# Shaping a minibinder against a peptidase A2 domain

A phenylalanine flanked by glycines marks this site on a peptidase A2 domain-containing protein from Eubacteriales. It sits in a loop between two strands, near hydrophobic side chains and a pair of aspartates. Every structure and binding effect described here is computed, and none is measured.

Target sequence: MSKILSMQLSNKSTKPVFTTITPANKQIKCLFDTGADMPVWCGSEGLLKIVFPKVELMNKKFLLGGFGRKAEIVDVYKIPEFIIKNEEDILTFQNLYIASSFDRNFGCDLILSATMFSHMDYSILNRMGNSSRLRIEYDRDVYYTQMILNQQRTGVVERIYSFASETEETMNDNI

Starting minibinder, 66 residues: MKKPPDLELFGDGDFRAFEAEVLDEYPDEDDPDAKYLILEINGQLYKAREKNKEIESLKPIDEDEL

Here is the predicted structure of the unmutated complex.
Amino acid sequence: MSKILSMQLSNKSTKPVFTTITPANKQIKCLFDTGADMPVWCGSEGLLKIVFPKVELMNKKFLLGGFGRKAEIVDVYKIPEFIIKNEEDILTFQNLYIASSFDRNFGCDLILSATMFSHMDYSILNRMGNSSRLRIEYDRDVYYTQMILNQQRTGVVERIYSFASETEETMNDNI
Amino acid sequence: MKKPPDLELFGDGDFRAFEAEVLDEYPDEDDPDAKYLILEINGQLYKAREKNKEIESLKPIDEDEL
Repeated sequence: MSKILSMQLSNKSTKPVFTTITPANKQIKCLFDTGADMPVWCGSEGLLKIVFPKVELMNKKFLLGGFGRKAEIVDVYKIPEFIIKNEEDILTFQNLYIASSFDRNFGCDLILSATMFSHMDYSILNRMGNSSRLRIEYDRDVYYTQMILNQQRTGVVERIYSFASETEETMNDNI
Repeated sequence: MKKPPDLELFGDGDFRAFEAEVLDEYPDEDDPDAKYLILEINGQLYKAREKNKEIESLKPIDEDEL
């Protein structure tokens, strides 16, 4: 029923960094970050478009800050398809919304907010030596993400996540 | 219940992100590298000073102050 994606974590970082291959066959380093409000691209805009050639600039702005950096007003991009894979398993996200940071000094290309995985179980398995892993239990082939569109009442953008159906109009009727 | 954002929320911790609508921007007459932004974040208006892409100040304002 559920599947397990197990990603080898880098032994060169104290933070949970792993490598995956994009649909465009580009290798990227991802940081799994339980405290980030949303995913953040940590490279240039030009590199973003090379790694994700179908990325779309959205008509949205965020005030973004953290990691000892001053806040900035940043653009938001949509990655139509983002995957995390190893030799056996593929976890797919459709319509991943990300912020674009101006700073490339985080030791990764893309920060993944744990909110992307809020309906999944995940754990970091620490072992002595070179065997630390990020383990994700998932039960769907594809997850659709969505940005919280109107956060005036909550005050925080917390989540890029949805159930695995983008076309389910009956879910709108069940609201 | 929720506090409006201020610059102290953006310390050394993980990235914090707040959706912002840029309602207006205008140059700082005394500094060509700076500009002012009028932002709406979570229903609250702010005046921000931006220099070199970094927000130096963020002050809540009322509609009467626009």

That phenylalanine is target F67. The binder's first strand runs along target K61 to G65, pairing backbone to backbone, while its helix and the following turn meet the F67 loop. Its fifth strand pairs with target A71.

Each trial alters the template, the best design so far, and is compared with it. Substitutions always refer to the binder.

## The strands around target L63

Trial 1 makes A17G, and computed binding goes down. In the first strand, A17 rests against target M38 and F62 and hydrogen-bonds through its backbone to target D37. Glycine only grazes this area. Losing the methyl group probably leaves a gap and loosens the strand.

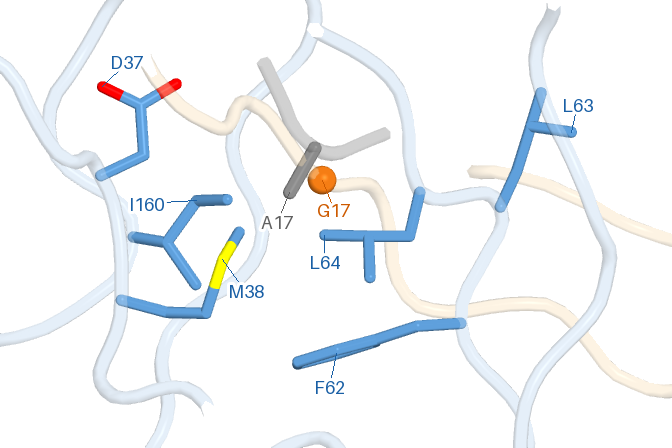
A17G near target D37, M38 and F62, with the old side chain gray, the new one orange and target residues blue. Only one of the repeated predictions is pictured each time, with dashes for its possible hydrogen bonds; the description keeps to bonds found in a majority of the models.

Trial 2 combines E40R and I41R in the third strand and ranks far lower. Binder I41 lay against target L63, while E40 had no lasting contact. The variant cannot be placed reliably on the target, so any explanation is tentative, but a charged arginine may suit that hydrophobic spot poorly.

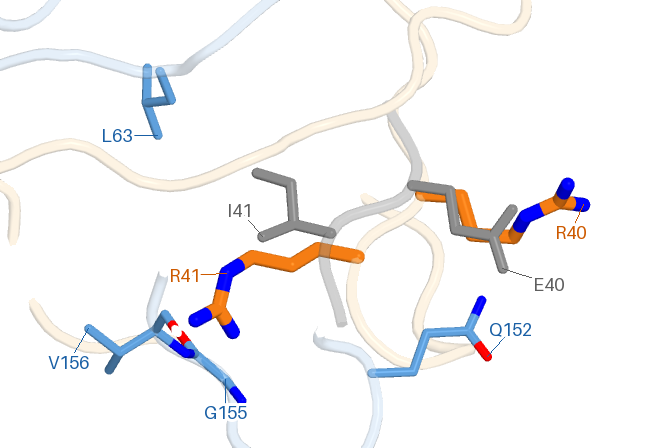
I41R and E40R, laid onto the earlier pose, near target L63 and V156.

## The helix and first strand

Trial 3 introduces F10M, G11R and A20V, giving a better predicted binder. In the helix, M10 keeps the phenylalanine's contact with target L63 to G65, gives up A71 and adds a backbone hydrogen bond to G66. R11 reaches target R69 and K70, which glycine did not. Just past the strand, V20 retains its backbone bond to target K61 and adds contact with K61 to L63. Any of these could contribute, and all three enter the template.

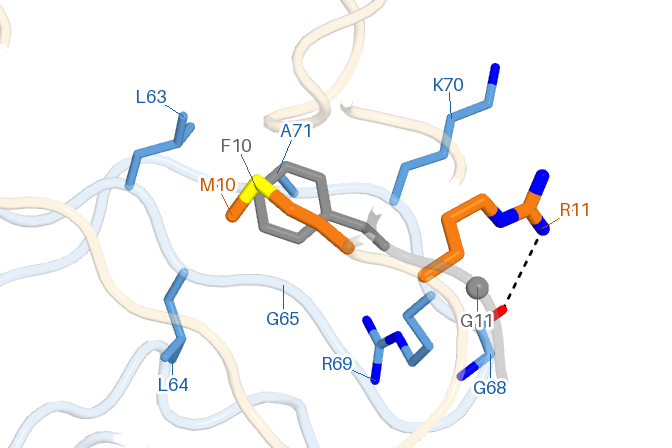
F10M and G11R beside target L63 to G65 and G68 to A71.

In trial 4, R16Q ranks higher and is carried forward. This strand position loses a salt bridge to target D37 and a hydrogen bond to target G35, but keeps its backbone pairing with G65. Binder K2 now bridges to D37 instead. The contacts do not clearly explain the gain, though they show that removing a salt bridge need not hurt predicted binding.

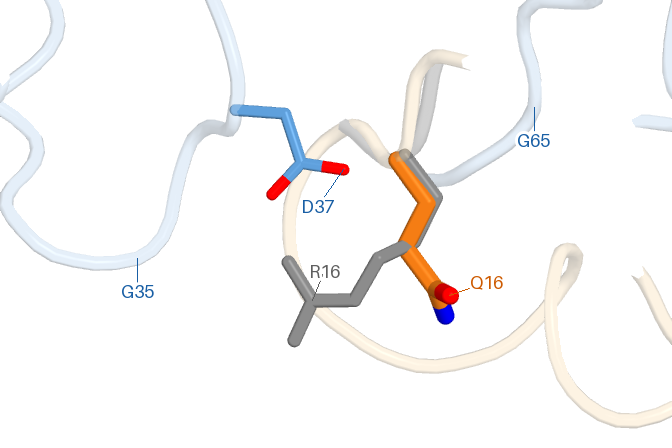
R16Q with target G35, D37 and G65.

Trial 5 tries K2R, R11S and K53S, with computed binding about unchanged. Near the N-terminus, R2 abandons target D37. S11 keeps only a backbone bond to target G68, and loop position 53 remains peripheral. Neither the K2 salt bridge nor the long side chain at 11 seems essential. The template stays.

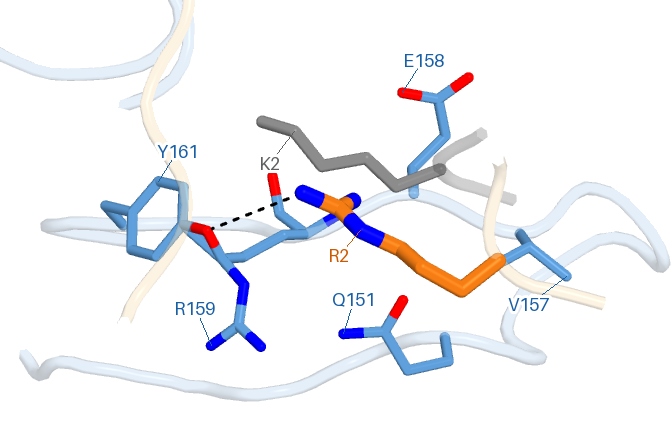
K2R, with the old binder laid onto the new pose, near target E158, R159 and Y161.

## The V40 pocket and the charged margins

Trial 6 pairs F15L with E54K and outperforms the template in silico. Binder F15 reached into a hydrophobic pocket including target V40, L64, F67, F106 and I111. Leucine keeps V40, F67 and I111, adds A36 and releases L64 and F106. In the fifth strand, K54 replaces a like-charge approach to target E72 with a salt bridge. Binder E19 also gains contacts with target I148 and R159. The charge reversal is a plausible contributor, though not isolated, and both substitutions are kept.

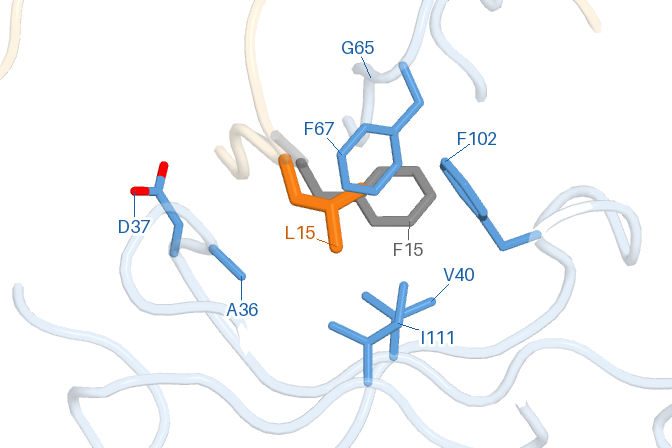
F15L among target A36, V40, F67 and I111.

With M10F and L15P, trial 7 ranks far lower. F10 regains target A71, while P15 loses target I111, and binder E19 lets go of I148 and R159. Proline restricts the backbone and lacks an amide hydrogen, so it may distort the strand, although a backbone bond to target D37 survives.

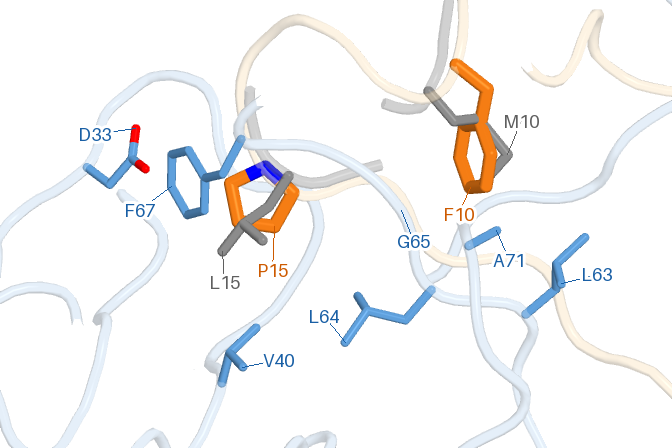
L15P and M10F near target V40, L63 to G65, F67 and A71.

Trial 8, M1E with E19W, yields a poorer predicted binder. The terminal residue goes from faint contact to nothing steady. In the first strand, tryptophan finds target L149 and I160 but forfeits the salt bridges to K60 and R159 and the hydrogen bond to Y161. Its bulk may fit this basic patch badly, though the added terminal charge could also matter.

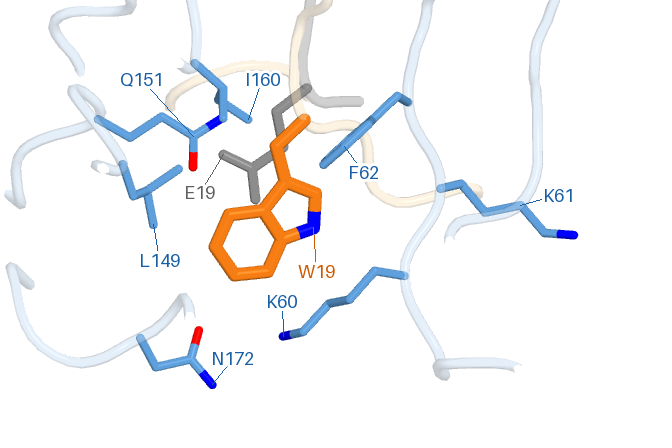
E19W near target K60, F62, L149 and I160.

Trial 9 makes R11E, L15A and E19Q, and ranks about level. E11 touches target G68 and R69 just as arginine did. A15 withdraws from the pocket's depths but gains a backbone bond to target G65, while Q19 retains only target F62. The E19 salt bridges therefore look dispensable here, unless another substitution offsets their loss. None is adopted.

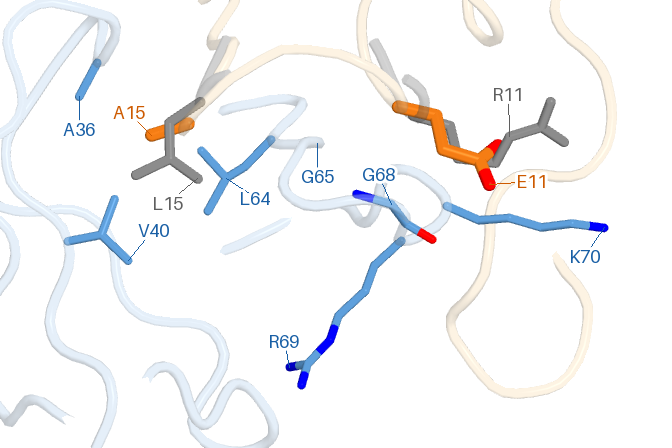
L15A and R11E near target A36, V40, G65, G68 and R69.

## The turn against target F67

In trial 10, M1D with D14Y is computed to be unfavorable. D1 makes no stable contact. Tyrosine removes the like-charge approach to target D33, yet position 14 loses target F67, as does the backbone of binder G13. A disturbed turn may cost more than the charge relief returns.

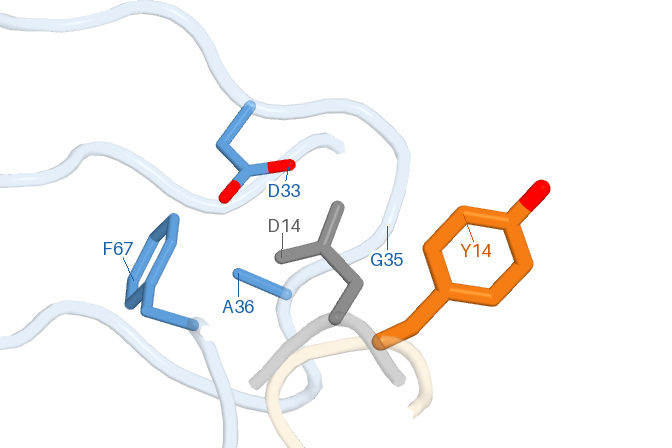
D14Y near target D33, G35 and F67.

Computed binding goes down sharply in trial 11, with G13I and K54E. Isoleucine loses the turn's backbone bond to target F67 and merely brushes G65 and G66. E54 gives up the salt bridge to target E72. Both losses are plausible causes.

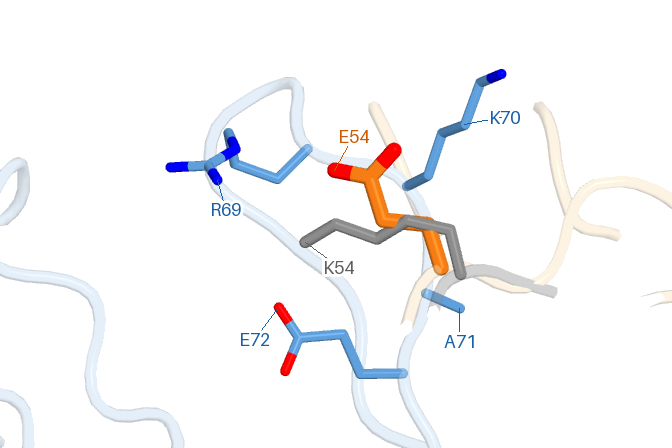
K54E beside target R69 to E72.

Trial 12 tests G13P alone, and it ranks far lower. The bond to target F67 persists, but neighboring binder D14 loses target G35 and F67. Since both replacements at 13 disrupt local contacts, the turn probably needs a backbone shape that glycine adopts most easily.

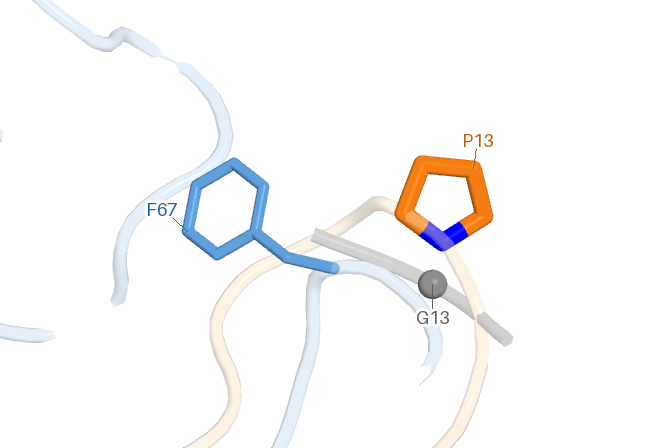
G13P next to target F67.

## Along the strand and back to the helix

Trial 13 combines R11K, A17F and E56R, and underperforms in silico. F17 reaches target V40 and L64 but loses the backbone bond to D37, suggesting crowding. K11 and fifth-strand R56 each bring positive charge close to target K70. Either crowding or repulsion could be responsible.

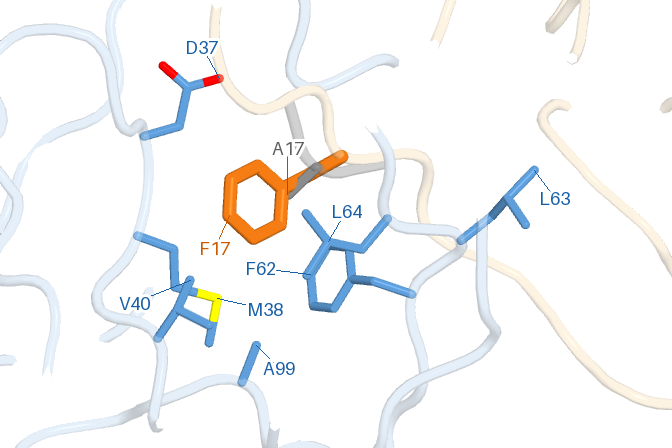
A17F among target D37, M38, V40, F62 and L64.

F18M, in trial 14, is a poorer predicted binder. Methionine preserves the strand's pairing with target L63 and even adds contact there, while binder E19 loses I148 and R159. The ring may help hold the strand in position, but the contacts leave this uncertain.

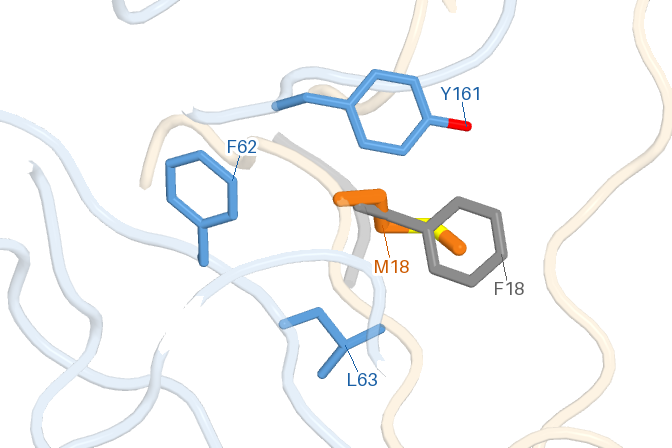
F18M near target F62, L63 and Y161.

Trial 15 makes L7F, and computed binding falls steeply. Both side chains only skim target A71, so direct contact offers no explanation. Binder D14 loses target F67, hinting that the larger ring shifts the helix and adjoining turn.

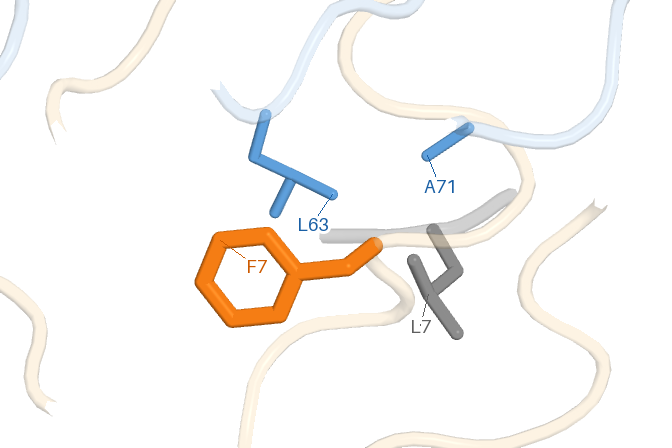
L7F near target L63 and A71.

Trial 16 restores two starting residues through R11G and L15F, and ranks lower. G11 loses target R69. F15 recovers target L64 and F106 but leaves A36. A fuller pocket does not guarantee better predicted binding, although the glycine may share the blame.

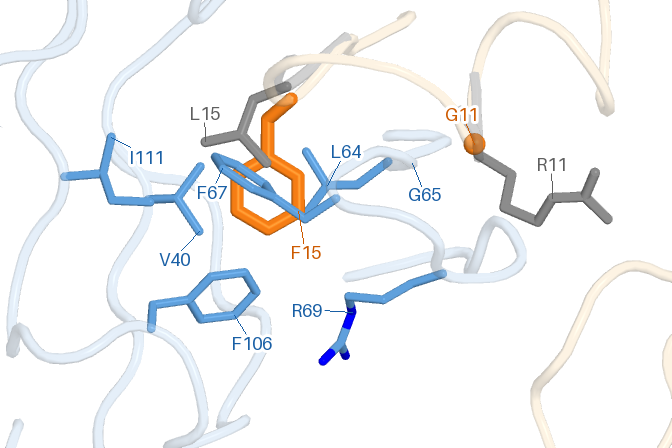
L15F and R11G near target V40, L64, F67, R69 and I111.

## The whole interface

The best design comes from trial 6 and carries F10M, G11R, F15L, R16Q, A20V and E54K. It ranks far higher than the start, with a confidently predicted interface.

Final sequence: MKKPPDLELMRDGDLQAFEVEVLDEYPDEDDPDAKYLILEINGQLYKAREKNKKIESLKPIDEDEL

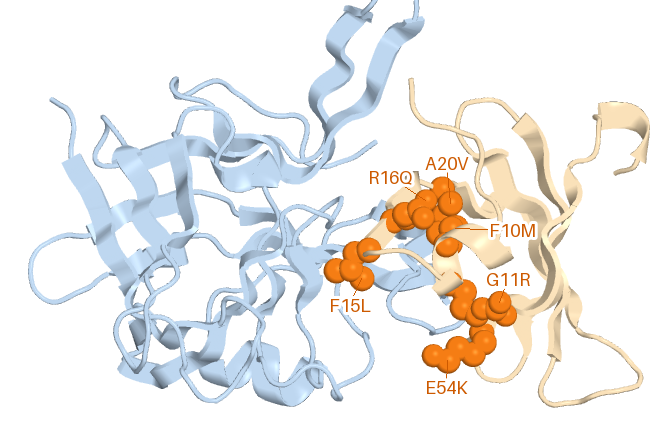
The final complex, with the target pale blue, the binder pale orange and changed side chains as orange spheres.

The predictions favor a binder that preserves backbone pairing with target K61, L63 and G65, the F67 loop and A71. On the binder, single substitutions support leucine at 7, glycine at 13, glutamine over arginine at 16, alanine over glycine at 17 and phenylalanine at 18.

Evidence from combined substitutions is softer. It favors methionine at 10 and valine at 20 beside target L63, a modest aliphatic side chain at 15 by the V40 pocket, and lysine at 54 opposite target E72. Position 11 accepts varied polar side chains, and 19 appears to accept glutamate or glutamine.

The predictions argue against proline at 13 or 15, large aromatics at 7, 14, 17 or 19, paired arginines at 40 and 41, and possibly extra positive charge near target K70.